Biochemist: Which surface does the nanobody cover on this target, an excisionase family DNA binding protein from Nesterenkonia?

The target sequence is: MNDPRLIDDLLEGFPDLATPQEVGDLLRVGIVTINKWMRSGHIPSIRAGLRVNRIPKKELREFLLNADEMKDPDAEARDEKEGSGSDE

The starting nanobody is: EVQLVESGGGLVQAGGSLRLFCAASGFTFSTGNMAWLRQAPGKRREWVALINYEGRTRYAKSVKDRFTISRDNAKNTVSLQMNSLKPEDTAIYFCAKLRAKPSGLSLSWGQGTQVTVSS

Predicted structure:
Amino acid sequence: MNDPRLIDDLLEGFPDLATPQEVGDLLRVGIVTINKWMRSGHIPSIRAGLRVNRIPKKELREFLLNADEMKDPDAEARDEKEGSGSDE
Amino acid sequence: EVQLVESGGGLVQAGGSLRLFCAASGFTFSTGNMAWLRQAPGKRREWVALINYEGRTRYAKSVKDRFTISRDNAKNTVSLQMNSLKPEDTAIYFCAKLRAKPSGLSLSWGQGTQVTVSS
Repeated sequence: MNDPRLIDDLLEGFPDLATPQEVGDLLRVGIVTINKWMRSGHIPSIRAGLRVNRIPKKELREFLLNADEMKDPDAEARDEKEGSGSDE
Repeated sequence: EVQLVESGGGLVQAGGSLRLFCAASGFTFSTGNMAWLRQAPGKRREWVALINYEGRTRYAKSVKDRFTISRDNAKNTVSLQMNSLKPEDTAIYFCAKLRAKPSGLSLSWGQGTQVTVSS
């Protein structure tokens, strides 16, 4: 588990209900990837309207507290290419 | 075998400047998101600056406009230019690699370099 105080520091001033774009900007991850994570249930979200989703800060905090276990280097390299802010 | 080795720390007078360097190896640096963290004596570790793989930056309020994070993908280095230093900037400074994944946030950091700002 990541240090909760460090995660709270990262989230200082962040909206209580964030758009997927705002979360992507914070984490420097592309909107396509954030949407994939929402669809897969990796980041819980709430529906605020037709095609309008929000990510509660509390759920984002819980997501960021999870320290991903180190995978083999090849798996991590693939994830970096796909998830590192690319929307293509 | 991610390795992050910080250097450039030292003693400096208030109002002075210092530049930190981080040598990175063991991962694809050009796609990595990098950061500087710091920990003052008796205090928690805190974010200082972040730079993503595209070069976009984010700074803590306490250092904004005084510190500049930069990266050199050809040399696999991250730098932190620290200007207008204050005694409260005294800390061990850590270079970090961060990655948001479907399973959460992965963080790695080096052993740190000491920065001491005297009044």

Structural biologist: It covers helical patches around target L6, L27, W37, L64 and E80, along with loop residues such as N2, R28 and H42. Numbering is sequential along each chain, with no antibody scheme. All structures and binding effects here are computed, and none is measured. Each round is compared with the reference, the best design so far.

Biochemist: What does L105Q do in the binder's CDR3?

Structural biologist: It is expected to reduce affinity sharply. L105 rests against target L64, while its backbone hydrogen-bonds to target N2 and N66. The variant has no reliably predicted pose, so I can only infer that polar glutamine suits this hydrophobic spot poorly.

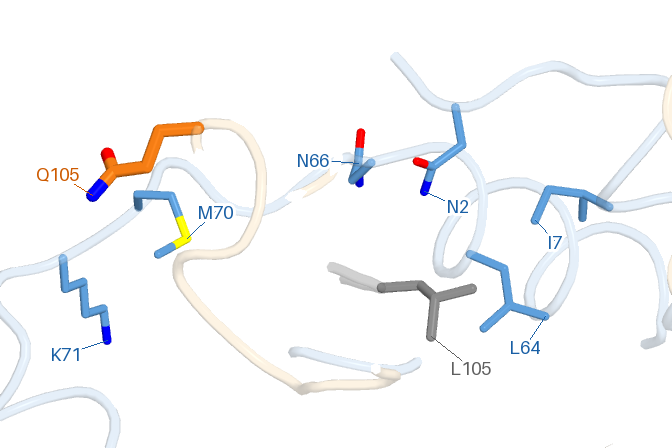
L105Q is overlaid on the earlier pose near target N2, L64 and N66, with the old side chain gray, the new one orange and target residues blue. Throughout, dashed lines are the polar contacts of just the one model drawn; the discussion ignores those that don't recur across predictions.

Biochemist: And K101S, in the same loop?

Structural biologist: The modelled interaction is about as strong as before. A salt bridge to target D68 becomes a hydrogen bond, and the binder shifts, gaining contacts that include a salt bridge from its R44 to target D3. These changes may offset one another. The start remains the reference.

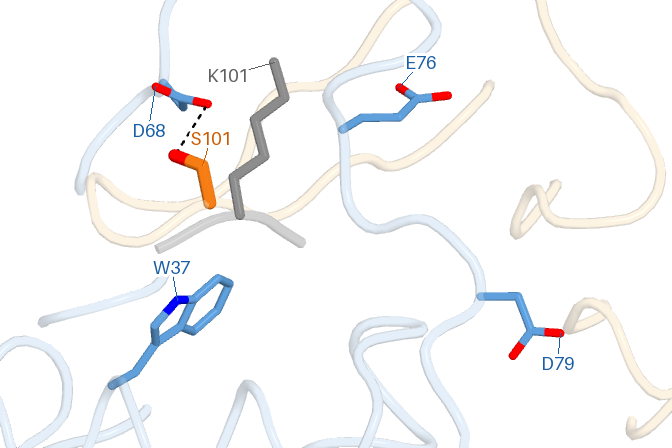
K101S is shown with target W37, D68, E76 and D79.

Biochemist: How does N52D in CDR2 fare?

Structural biologist: It is superior by the score and becomes the reference. Asparagine already lies against target R28. Aspartate, nearly the same shape, keeps that contact and adds a salt bridge. Binder Y53 and E54 also engage R28, and an unfavorable pairing of binder E46 with target D9 disappears, so better charge matching is a plausible cause.

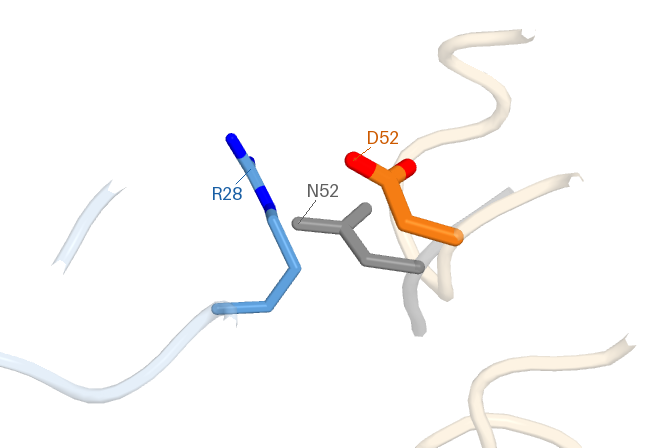
N52D is shown beside target R28.

Biochemist: With D52 in place, what about K97H in CDR3?

Structural biologist: Predicted affinity is essentially unchanged, and the edit is not kept. K97 pairs with target E80 in the starting design, but has no stable partner in the reference, and histidine finds none either. The salt bridge from binder E54 to target R28 goes at no evident cost.

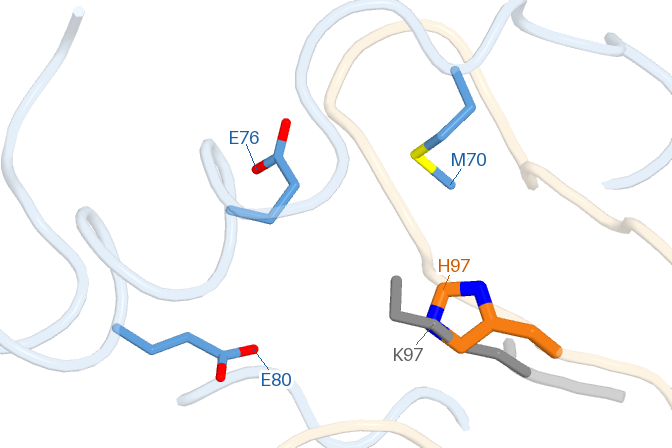
K97H is shown with target M70, E76 and E80.

Biochemist: What happens with P102T, further along CDR3?

Structural biologist: The modelled interaction gets much weaker. Proline sits against the rings of target W37 and H42. Threonine touches both too, but the binder moves, and its Y53 and E54 let go of target R28. Proline's rigid backbone may hold the loop in a shape that positions the rest of the interface.

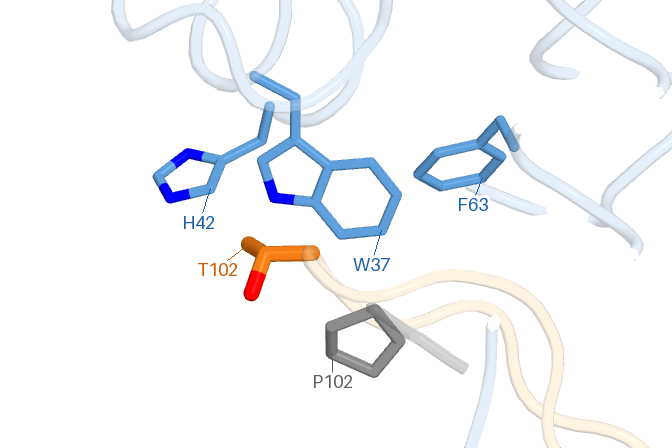
P102T is shown with target W37, H42 and F63.

Biochemist: And R99V, also in CDR3?

Structural biologist: That variant is inferior by the score. R99 only grazes target E76 and D79, and valine makes no lasting contact. Binder E54 loses its salt bridge, but that also happens harmlessly with K97H. Losing a loose attraction to the acidic patch seems a likelier explanation.

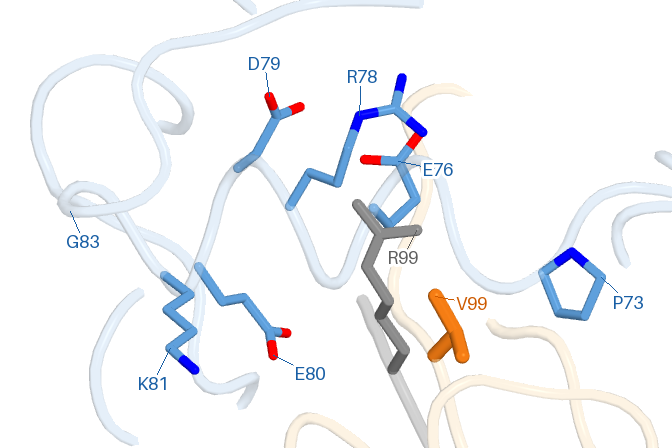
R99V is shown near target E76, D79 and E80.

Biochemist: What does N33E do in CDR1?

Structural biologist: It is expected to enhance affinity, and joins D52 in the reference. Glutamate keeps asparagine's contact with target R28 and adds a salt bridge, while binder Y53 and E54 disengage from that arginine. Binder R58 also gains a hydrogen bond to the backbone of target L26. Again, an acid beside R28 appears to help.

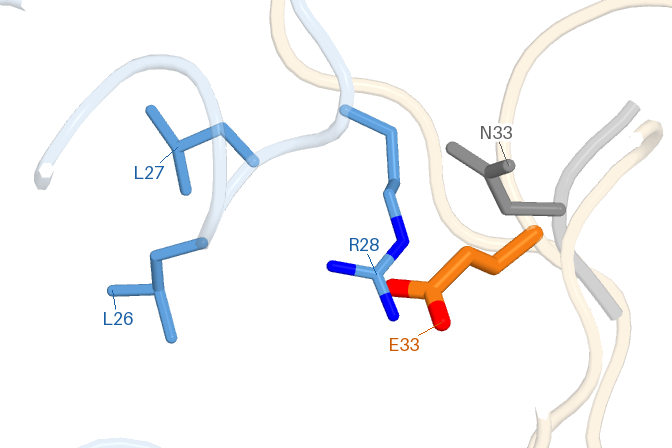
N33E is shown with target L26, L27 and R28.

Biochemist: How about G32Y/R56D, spanning CDR1 and CDR2?

Structural biologist: The modelled interaction gets stronger, and both edits enter the reference. Position 32 has no stable target contact before or after. R56 presses its positive charge against target R28, whereas D56 has no steady partner, and binder Y53 returns to R28. Binder L37 and W47 also gain contacts with target L6 and L10, respectively. Relief of repulsion is plausible, but neither edit can be credited alone.

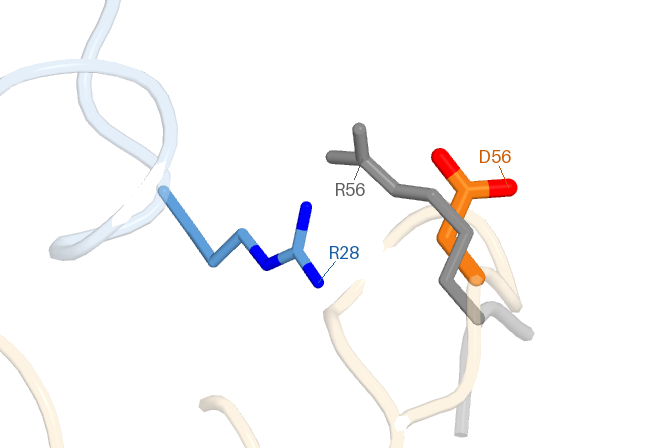
R56D is shown with target R28.

Biochemist: Back in CDR3, what comes of K101Y?

Structural biologist: It is far inferior by the score. In this reference K101 forms a salt bridge with target E76, and the tyrosine variant cannot be placed with confidence. Since serine is tolerated in the starting design, bulk may matter more than the lost charge, though the backgrounds differ.

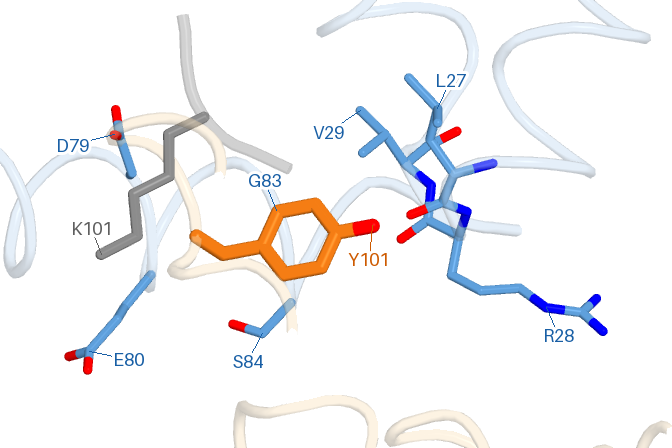
K101Y is overlaid on the earlier pose near target L27, R28, D79 and E80.

Biochemist: And the round with Y32N/D52Y?

Structural biologist: The pair is expected to reduce affinity, so the reference stands. Position 32 still lacks a steady partner. Y52 lies against target R28 and hydrogen-bonds to the backbone of target L26, but the aspartate's salt bridge is gone, and binder R58 loses its contacts with both residues. Those losses may outweigh a restored salt bridge from binder E54, although the two edits are not separated.

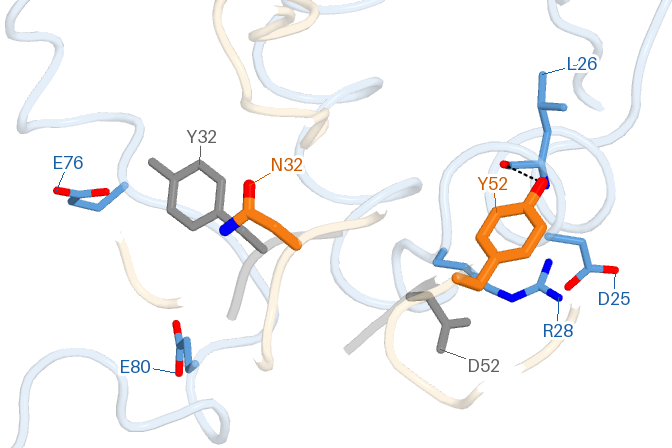
Y32N/D52Y is shown with target D25, L26, R28, E76 and E80.

Biochemist: What about R99P?

Structural biologist: The modelled interaction becomes far weaker. R99 here just brushes target E76, E80 and K81, and no dependable pose emerges with proline. Like valine, proline removes the positive charge, and it may also distort CDR3.

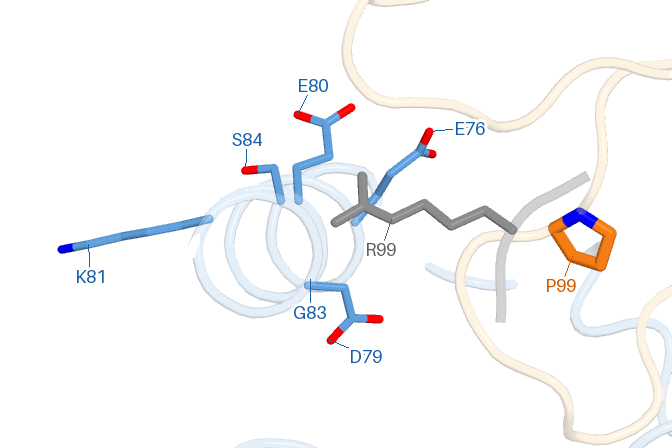
R99P is overlaid on the earlier pose near target E76, E80 and K81.

Biochemist: How does P102D compare?

Structural biologist: By the score it is greatly inferior. The fit of proline against target W37 and H42 gives way to an uncertain pose. Aspartate would loosen the backbone and put a charge against an aromatic surface, either of which could hurt.

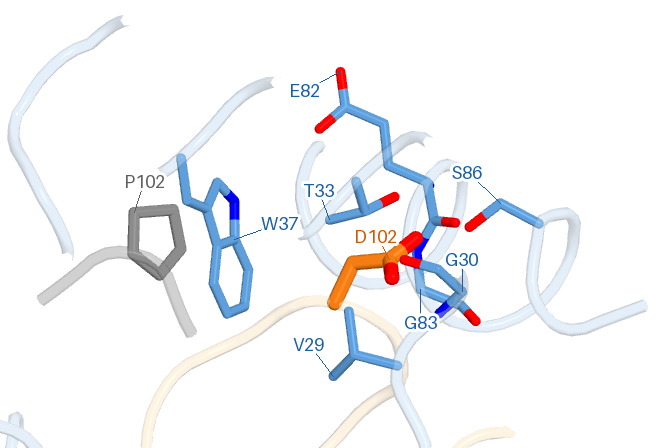
P102D is overlaid on the earlier pose near target V29, T33 and W37.

Biochemist: What does L107N do, toward the end of CDR3?

Structural biologist: It is expected to reduce affinity substantially. L107 only skims target N2 and L6, and the variant has no trustworthy pose, so the contacts do not explain so large an effect. The leucine might support the loop's own fold.

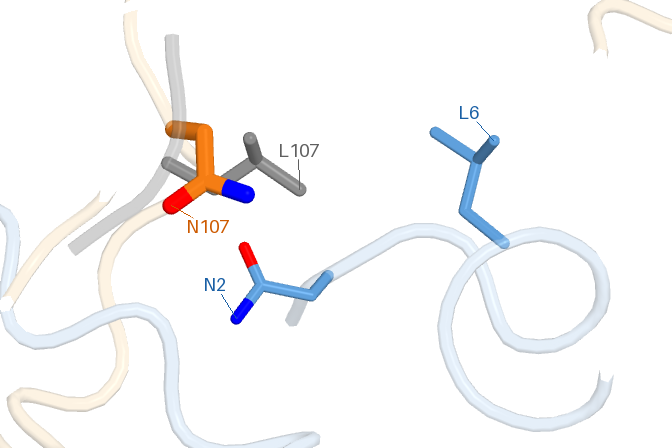
L107N is overlaid on the earlier pose near target N2 and L6.

Biochemist: And P102T on the current reference?

Structural biologist: Once more the modelled interaction is much weaker. Proline still meets target W37 and H42 in the reference, but this time the threonine variant has no clear placement. The edits gathered in CDR1 and CDR2 do not compensate.

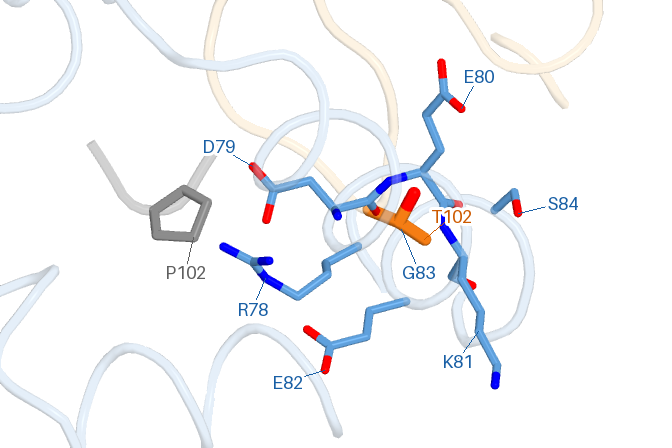
P102T is overlaid on the earlier pose near target R78 through S84.

Biochemist: What happens with P102L/L105T?

Structural biologist: This variant is far inferior by the score, and its pose is unresolved. It replaces both the proline against target W37 and H42 and the leucine against target L64. Each position is sensitive in other rounds, so either edit could be responsible.

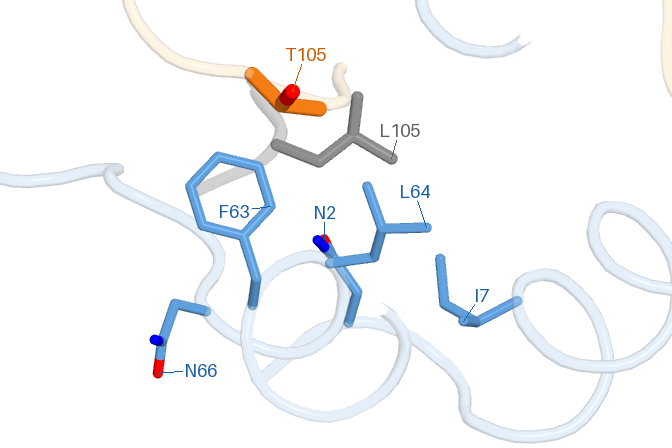
L105T is overlaid on the earlier pose near target N2, L64 and N66.

Biochemist: And an aromatic side chain, with P102F?

Structural biologist: That is expected to reduce affinity greatly. Phenylalanine could in principle replace proline against target W37 and H42, yet no convincing pose results. With polar, acidic and aromatic replacements all faring poorly, proline's compact, constrained ring seems to be what matters.

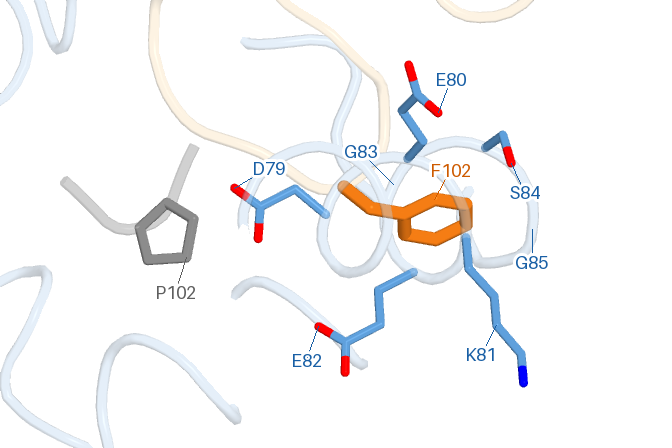
P102F is overlaid on the earlier pose near target D79 through G85.

Biochemist: Which design comes out best overall?

Structural biologist: The one carrying G32Y/N33E/N52D/R56D. It is far superior to the start by the score, and its interface is predicted with confidence.

Its sequence is: EVQLVESGGGLVQAGGSLRLFCAASGFTFSTYEMAWLRQAPGKRREWVALIDYEGDTRYAKSVKDRFTISRDNAKNTVSLQMNSLKPEDTAIYFCAKLRAKPSGLSLSWGQGTQVTVSS

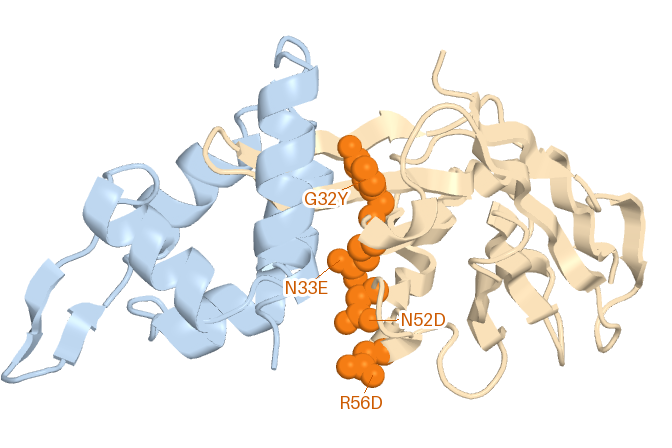
The whole final complex is shown with the target pale blue, the binder pale orange and the side chains that differ from the start as orange spheres.

Biochemist: So what does this target want from a binder?

Structural biologist: The predictions favor acidic side chains around target R28. Binder D52 forms a salt bridge there, with Y53 and R58 alongside. E33 also helps when introduced, although its salt bridge is not a clear feature of the final interface. D56 and Y32 are supported only as a pair.

In CDR3, they favor proline at 102 against target W37 and H42, leucine at 105 against target L64, and leucine at 107 despite its light contact. Basic residues at 99 and 101 seem to suit the acidic stretch around target E76. Binder framework residues L37, W47 and W109 cover target L6, and binder R44 pairs with target D9, though no round tests them.

The predictions argue against replacing binder P102, making either of those CDR3 leucines polar, putting valine or proline at 99, or placing a bulky tyrosine at 101.